# Antibody Fv designs against a bacterial nucleotidyl transferase domain

An aspartate on a target loop, approached by both antibody chains, was the most distinctive residue of this site. The target was a bacterial protein containing a polymerase nucleotidyl transferase domain, possibly represented here by that domain alone. All structures and effects on binding described below were computed predictions, and none was measured.

Target sequence: MIVKLNIDKNKLDKFCKENNIKKLSFFGSILTDKFTDASDIDILVEFKKDHKPGFLGMAKMERELSEFLNIKIDLKTIEELSQHIRESIVQEAEVKYG

Starting Fv: VH: EVQLVESGGGLVQPGGSLRLSCAASGFTINGRFMHWVRQAPGKGLEWVASINLIGDKTYYADSVKGRFTISADTSKNTAYLQMNSLRAEDTAVYYCARYQRTPGGYSAYWGQGTLVTVSS VL: DIQMTQSPSSLSASVGDRVTITCRASQSVDVEVAWYQQKPGKAPKLLIYSTTILQSGVPSRFSGSRSGTDFTLTISSLQPEDFATYYCQQIGNPHRTFGQGTKVEIK

The predicted pose of the binder on its target:
């Protein structure tokens, strides 16, 4: 399913550059028929080498992205994904930056 | 300020057609969900149809599937409900609604409703 | 479609009473509930979303809970403005079905 979320591309590009994001993708229910307007949006983020933020930095980034999109975001890194589903999630994710 | 305004209701004969409009202001419908809910006189609420403009998907209650079509024109910021093969049991006030899970909670807005009467 | 079976269909109560309204979902997976209050001639008003979360501006006497497939709206001490019809709605998947409604009347 192609995600047609109304995203200001200039704002997304600026956000990603400022936060040292290499790649940003949608994954999870937003790509399926189970997604609803009560759902969180799952976003997978990869950082540039040696620029991965700590726990508080991730939480701040998640909050800022949620406010920018005005939708509740669940921000994840590849390492946070279960090993059993990691490869399929990355392969099926819809890339929006990078 | 978010507002939803329904229009297009009226009296129509069985087997006829009618198109309802839901004009939105205060937000853009593109990248969102929009819903139609109806209420027959003296009866409860019934979900009719939804459109997911994020993934271009539509959903219908069994009672209207094949007869009703939900759509949107994002350039006019308006959702529509095309109602064909109307029956007496379709008589109701039709509401459009918008819900959105946001970081601050859950945003819920309803229009004022438009009356559709299906009668000989 | 997930069916929402709401009970009771009506009840009579006095100001100050504790009122409990139940919706039973036809399945346990992919179900979340919103609760609405509707007064005659008005559009419904959202009270509870995501089963337990009180909408902003709604009095704290309203609460929502879940046990398995049973979802409950509770009014801890009924007030005069609470005499209305209440609906649950399934919001956990795209088929947003409503319960049949519960009319709360003055005794």
């Amino acid at each position: 399913m192609i995600v047609k979320l109304n995203i200001d591309k200039n704002k997304l590009d600026k956000f990603c550059k400022e936060n040292n994001i290499k790649k940003l993708s949608f994954f999870g229910s937003i790509l399926t028929d189970k997604f609803t307007d009560a759902s969180d949006i799952d976003i997978l983020v990869e950082f540039k080498k040696d620029h991965k933020p700590g726990f508080l930095g991730m939480a701040k980034m998640e909050r800022e992205l949620s406010e920018f999109l005005n939708i509740k975001i669940d921000l994840k890194t590849i390492e946070e994904l279960s090993q059993h589903i990691r490869e399929s999630i990355v392969q099926e994710a819809e890339v929006k930056y990078g | 300020e978010v507002q939803l305004v329904e229009s297009g209701g009226g009296l129509v004969q069985p087997g006829g057609s009618l198109r309802l409009s839901c004009a939105a202001s205060g937000f853009t419908i593109n990248g969102r969900f929009m819903h139609w809910v109806r209420q027959a006189p003296g009866k409860g609420l019934e979900w009719v149809a939804s459109i997911n403009l994020i993934g271009d998907k539509t959903y219908y209650a069994d009672s209207v599937k094949g007869r009703f079509t939900i759509s949107a024109d994002t350039s006019k910021n308006t959702a529509y409900l095309q109602m064909n093969s109307l029956r007496a049991e379709d008589t109701a006030v039709y509401y459009c609604a918008r819900y959105q899970r946001t970081p601050g909670g859950y945003s819920a807005y309803w229009g004022q409703g438009t009356l559709v009467t299906v009668s000989s | 479609d997930i069916q929402m079976t709401q009970s009771p269909s009506s009840l009579s109560a006095s100001v100050g009473d504790r009122v409990t309204i139940t919706c039973r979902a036809s399945q346990s997976v992919d179900v979340e509930v919103a609760w609405y209050q509707q007064k005659p001639g008005k559009a419904p008003k959202l009270l509870i979303y995501s089963t337990t979360i009180l909408q902003s501006g709604v009095p704290s006497r309203f609460s929502g809970s879940r046990s398995g497939t049973d979802f409950t709206l509770t009014i801890s001490s009924l007030q005069p403005e609470d005499f209305a019809t209440y609906y649950c709605q399934q919001i956990g998947n795209p088929h947003r079905t409503f319960g049949q409604g519960t009319k709360v009347e003055i005794k």

Numbering runs sequentially along each chain. Antibody residues are always marked heavy or light, and unmarked residues belong to the target.

In the starting model, that aspartate, Asp37, met heavy Phe33, His35, Tyr99 and Arg101, as well as light Arg96. CDR-H2 lay along the target's N-terminal stretch, while the tip of CDR-H3 reached Ser66, Asn70 and Ile71. Each design was built on the running best and compared with it.

## 1. Heavy R101D and light D30Q

This pair of replacements was predicted to impair binding, and the model could no longer place the Fv reliably. Heavy Arg101 in CDR-H3 had formed a salt bridge with Asp40, and light Asp30 in CDR-L1 another with Lys34. An aspartate facing Asp40 would probably be repelled, though neither replacement was tested alone.

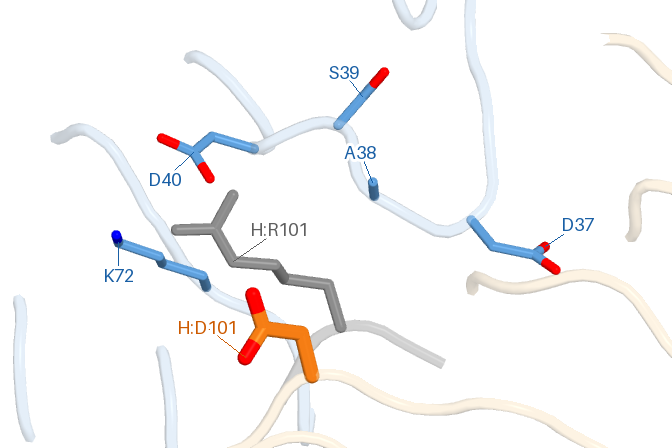
Heavy R101D near Asp37, Asp40 and Lys72, with the old side chain gray, the new one orange and target residues blue. Here and below, any dashes link polar atoms that lie close in one sampled model; the text counts only contacts that most of the models share.

## 2. Heavy P103A

Heavy P103A left predicted binding about the same. The CDR-H3 proline had rested against Ser66, Asn70 and Ile71, whereas alanine only grazed Ser66 and Lys72. Those proline contacts apparently contributed little, and the starting design remained the running best.

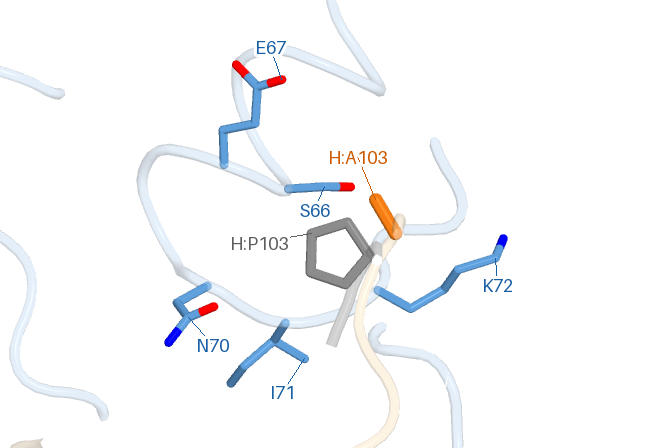
Heavy P103A beside Ser66, Asn70, Ile71 and Lys72.

## 3. Heavy L53V

The predicted effect of heavy L53V was negative, and no dependable binding arrangement emerged. This CDR-H2 leucine had only brushed Lys4, so its contacts did not explain the loss. A shorter, β-branched side chain may have supported the loop less well.

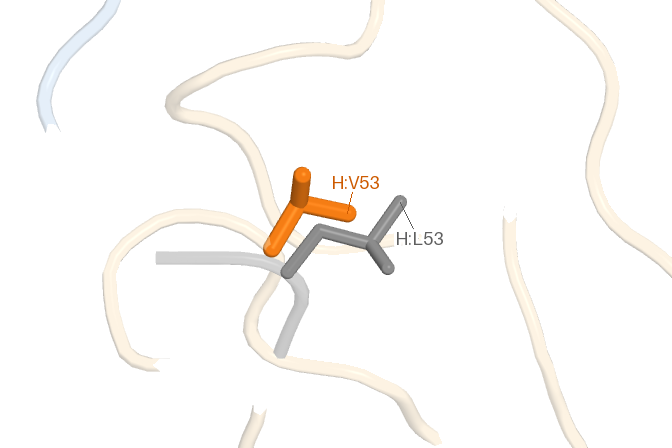
Heavy L53V, with no target residue close enough to be drawn.

## 4. Light I91A

With light I91A, the Fv was predicted to bind better, and this design became the running best. The CDR-L3 isoleucine had made only glancing contact with Thr36 and Ala38, while alanine formed a hydrogen bond to Thr36 through its backbone. Removing bulk probably let the main chain approach the target loop. The salt bridge from light Asp30 to Lys34 disappeared without cancelling the benefit.

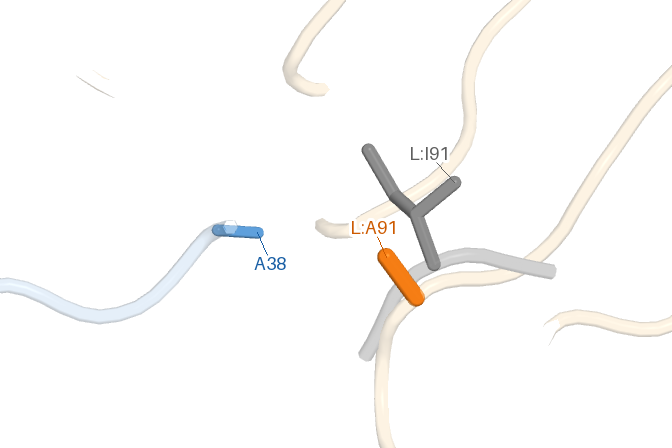
Light I91A next to Ala38.

## 5. Light A91V and light R96K

Together, these CDR-L3 replacements gave a predicted loss. Light Val91 lacked the backbone hydrogen bond to Thr36, much as isoleucine had, while light Lys96 kept the salt bridge with Asp37. New contacts from heavy Asn30 to Asn6 and from heavy Arg32 to the Leu69 backbone did not compensate. Added bulk at light position 91 was a plausible cause, but lysine's different reach could also have mattered.

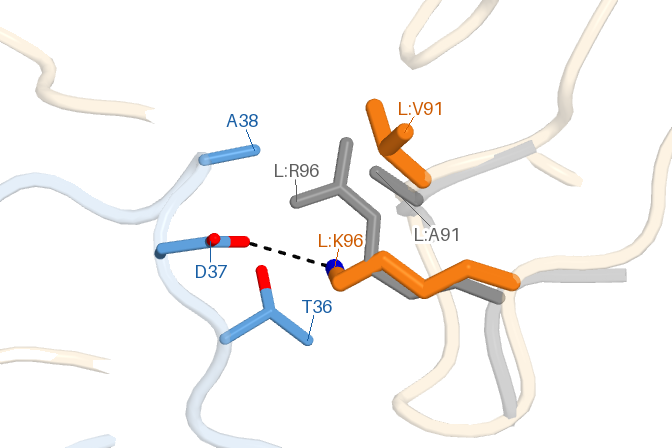
Light R96K and light A91V around Thr36, Asp37 and Ala38.

## 6. Heavy Y99N and light R96S

This design was predicted to bind far worse, and its position on the target was uncertain. Heavy Tyr99 in CDR-H3 had lain against Asp37, and light Arg96 had paired with its charge. Smaller, neutral side chains would offer the carboxylate less cover and no countercharge, although their separate effects were unknown.

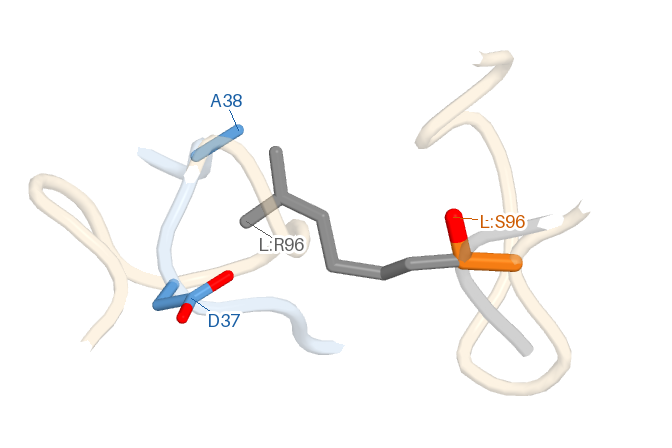
Light R96S near Asp37 and Ala38, with the variant laid onto the earlier design's pose.

## 7. Heavy G55R

A predicted gain followed heavy G55R, which was carried forward. The CDR-H2 glycine had scarcely reached Met1 and Ile2. Arginine lay against Ile2 and Thr32, hydrogen-bonded to the backbone of Ile30, Leu31 and Thr32, and formed a salt bridge with Asp33. Where a helix gives way to a loop, backbone carbonyls are often free, which probably suited the guanidinium group. Heavy Arg32 also gained a hydrogen bond to the Leu69 backbone.

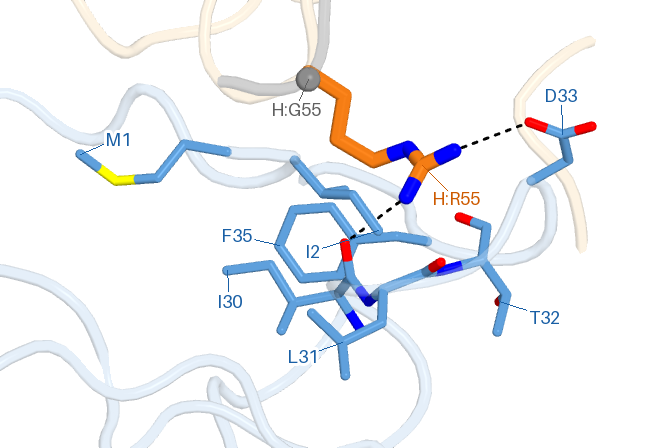
Heavy G55R among Ile2, Ile30, Leu31, Thr32 and Asp33.

## 8. Heavy I54V and heavy Y99F

These replacements were predicted to improve binding, and both entered the running best. Heavy Val54 in CDR-H2 preserved isoleucine's main-chain hydrogen bond with Lys4 and its hydrophobic contacts with Leu5, Ile30 and Phe35. Heavy Phe99, lacking the hydroxyl, touched Asp37 more lightly, and heavy Tyr106 regained contact with Ala38. Slight trimming may have eased the fit, but neither replacement could be credited alone.

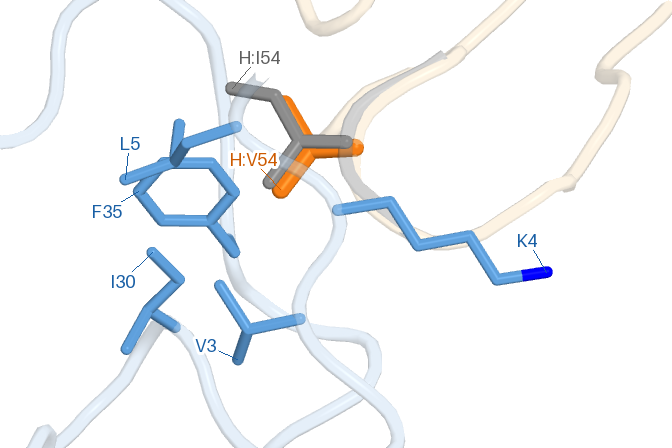
Heavy I54V beside Lys4, Leu5, Ile30 and Phe35.

## 9. Heavy F33L and light A91L

The combination brought a large predicted loss. In CDR-H1, heavy Leu33 still met Thr36 and Asp37 but lost the aromatic ring's contact with Phe35. Light Leu91, like the other larger residues there, made no backbone hydrogen bond to Thr36. Heavy Arg55 also lost its bond to Ile30, and light Pro94 left Thr36, while heavy Phe99 moved against Asp37. Either replacement could have unsettled the fit.

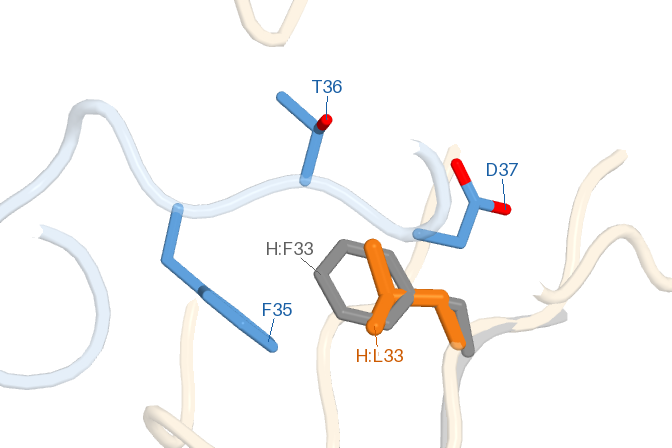
Heavy F33L facing Phe35, Thr36 and Asp37.

## 10. Heavy F33W

Tryptophan at heavy position 33 was predicted to bind far worse. It met Phe35, Thr36 and Asp37 just as phenylalanine had, so the contacts offered no explanation. The larger ring system may have been too bulky for the space.

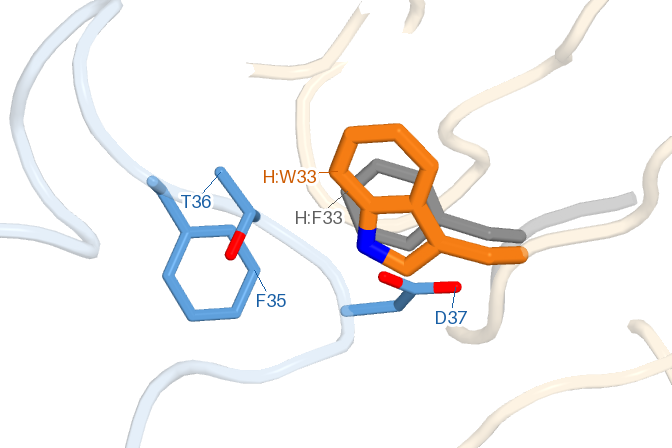
Heavy F33W against Phe35, Thr36 and Asp37.

## 11. Heavy F33S

For heavy F33S, the predicted effect was strongly negative. Serine reached only Asp37, and light Ala91 lost its hydrogen bond to Thr36, although heavy Lys57 regained a salt bridge with Asp33. With a smaller and a larger residue each faring badly, the position appeared to need phenylalanine's particular size and shape.

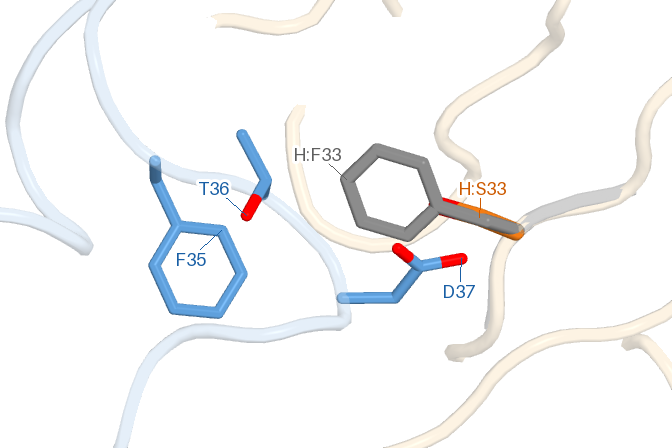
Heavy F33S near Phe35, Thr36 and Asp37.

## 12. Heavy L53A

Heavy L53A was predicted to impair binding severely. Alanine skimmed Lys4 as leucine had, and heavy Lys57 paired with Asp33, so no lost contact accounted for the result. Taken with the valine design, it suggested that leucine helped hold CDR-H2 in shape.

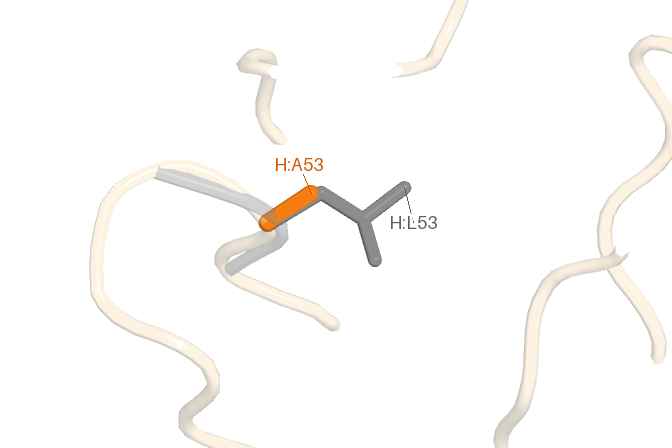
Heavy L53A, shown without target residues because none lies near enough.

## 13. Heavy H35Y

A large predicted loss came with heavy H35Y in CDR-H1. Tyrosine kept histidine's hydrogen bond to Asp37 and also pressed against that residue. Elsewhere, heavy Arg55 lost its bond to the Ile30 backbone, and heavy Arg101 lost a main-chain bond with Lys72. The longer side chain probably nudged the target away from these other partners.

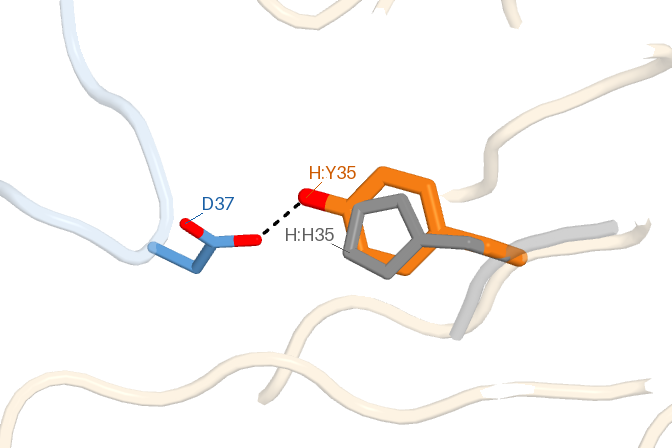
Heavy H35Y beside Asp37.

## 14. Heavy R32M

The Fv carrying heavy R32M was predicted to bind much worse. This CDR-H1 arginine had hydrogen-bonded to the backbones of Leu5 and Leu69 and leaned on Ile71. Methionine, long but unable to donate such bonds, found no lasting contact. The bonds from heavy Arg55 to Ile30 and light Ala91 to Thr36 also vanished, suggesting a wider loosening that a salt bridge from heavy Lys57 to Asp33 did not offset.

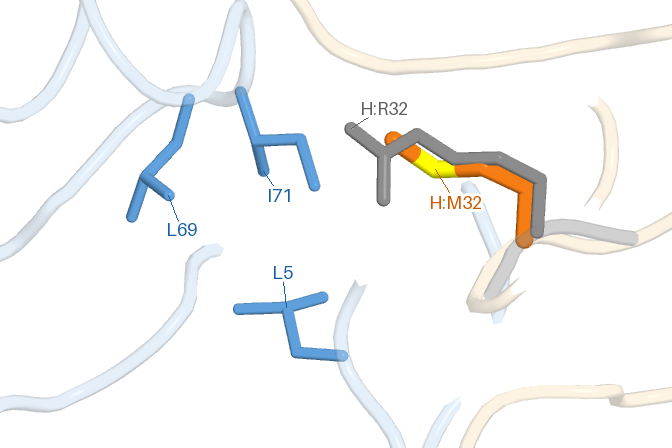
Heavy R32M near Leu5, Leu69 and Ile71.

## 15. Heavy Q100D

The predicted effect of heavy Q100D was large and negative. The CDR-H3 glutamine had lightly touched Asp37, Asn70 and Ile71, and aspartate stayed near Asp37 alone. Heavy Arg32 lost its hold on Leu69 and Ile71, and heavy Asn30 left Asn6. The new negative charge may have repelled Asp37 or drawn heavy Arg32 away from the target.

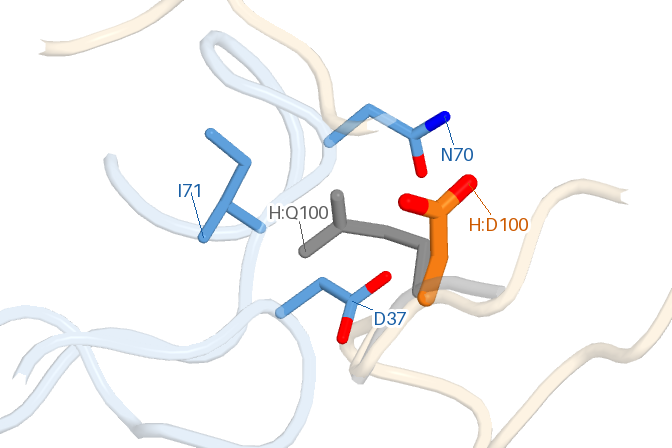
Heavy Q100D near Asp37, Asn70 and Ile71.

## 16. Heavy Y106A

Heavy Y106A produced a predicted loss. The CDR-H3 tyrosine had covered Ala38, whereas alanine kept no consistent contact with the target. The ring probably supplied useful nonpolar surface over that small residue.

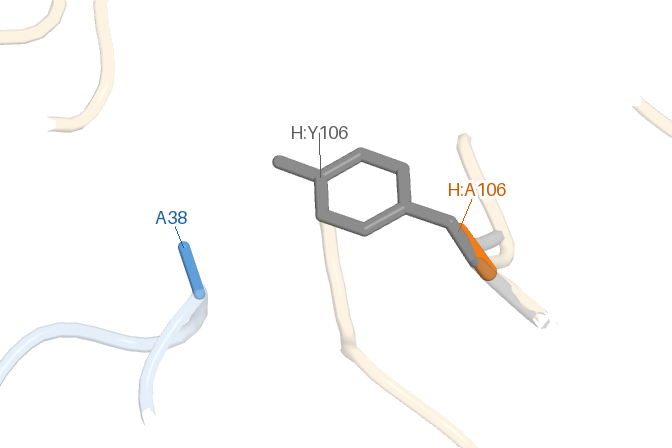
Heavy Y106A opposite Ala38.

## 17. Heavy R55Y and heavy D56L

These neighbouring CDR-H2 replacements were predicted to impair binding greatly. Heavy Tyr55 touched Met1 and kept a hydrogen bond to the Thr32 backbone, but lost arginine's bonds to Ile30 and Leu31 and its salt bridge with Asp33. Heavy Leu56 still lay against Lys4 without aspartate's charge pairing, and heavy Val54 shifted from Leu5 to Val3. Both charged partners were removed at once, so the loss could not be apportioned.

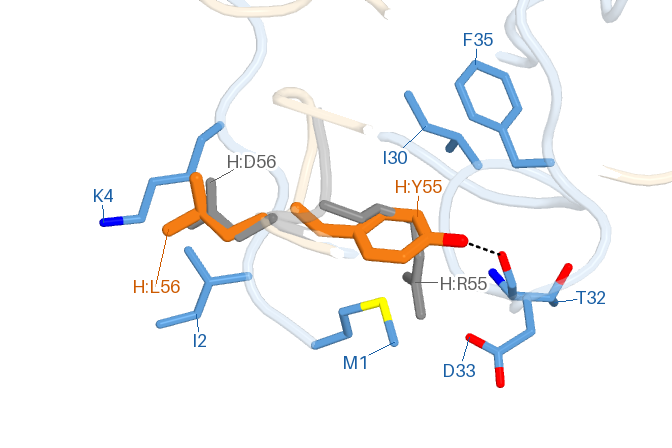
Heavy R55Y and heavy D56L among Met1, Lys4, Ile30, Thr32 and Asp33.

## 18. Heavy R101F

With heavy R101F, the Fv was predicted to bind far worse. Phenylalanine preserved the main-chain hydrogen bonds with Asp37 and Lys72 and the contacts with Ala38 and Lys72, but replaced the salt bridge to Asp40 with simple contact. A nonpolar ring against that carboxylate was probably a poor substitute for a positive charge, consistent with the earlier design containing aspartate here.

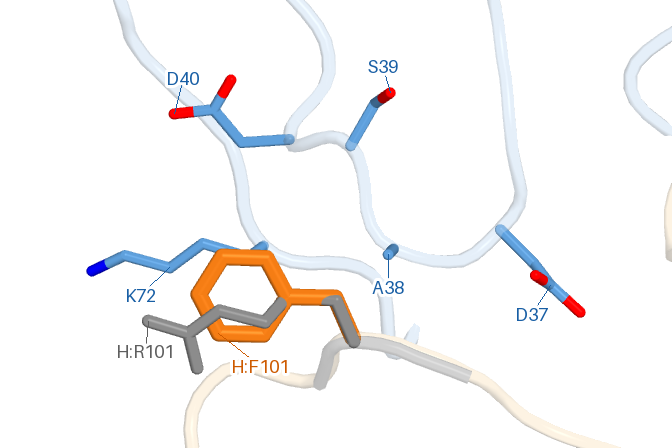
Heavy R101F among Asp37, Ala38, Asp40 and Lys72.

## The resulting Fv

The best overall was design 8, which carried light I91A with heavy I54V, G55R and Y99F. It was predicted to bind far better than the starting Fv, and its interface was modelled with confidence.

Final Fv: VH: EVQLVESGGGLVQPGGSLRLSCAASGFTINGRFMHWVRQAPGKGLEWVASINLVRDKTYYADSVKGRFTISADTSKNTAYLQMNSLRAEDTAVYYCARFQRTPGGYSAYWGQGTLVTVSS VL: DIQMTQSPSSLSASVGDRVTITCRASQSVDVEVAWYQQKPGKAPKLLIYSTTILQSGVPSRFSGSRSGTDFTLTISSLQPEDFATYYCQQAGNPHRTFGQGTKVEIK

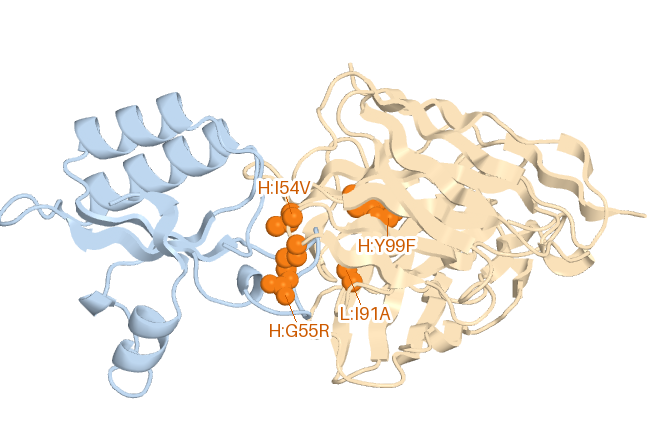
The whole final complex, with the target pale blue, the Fv pale orange and side chains that differ from the start as orange spheres.

## What the predictions favor against this target

The predictions favored a close fit around the loop from Phe35 to Asp40. Heavy Phe33 covered Phe35, Thr36 and Asp37, heavy His35 supplied a compact hydrogen-bonding partner for Asp37, and heavy Tyr106 covered Ala38. Light Arg96 balanced the charge of Asp37, though it was never replaced alone. Light position 91 did best with alanine, whose backbone could reach Thr36.

Arginines suited the target's acidic groups and accessible backbone: heavy Arg101 at Asp40, heavy Arg55 at Ile30 through Asp33, and heavy Arg32 at Leu5 and Leu69. Alongside them, the best design placed a branched hydrophobic residue at heavy position 54 against Leu5, Ile30 and Phe35, an aspartate at heavy position 56 against Lys4, and an aromatic ring at heavy position 99. Heavy Leu53 was worth keeping despite its minimal contact, while heavy Pro103 tolerated alanine.

The predictions argued against extra bulk at heavy positions 33 and 35 or light position 91, smaller residues at heavy positions 33, 53 and 106, acidic residues in CDR-H3 near Asp37 and Asp40, and exchanging the interface arginines for uncharged side chains.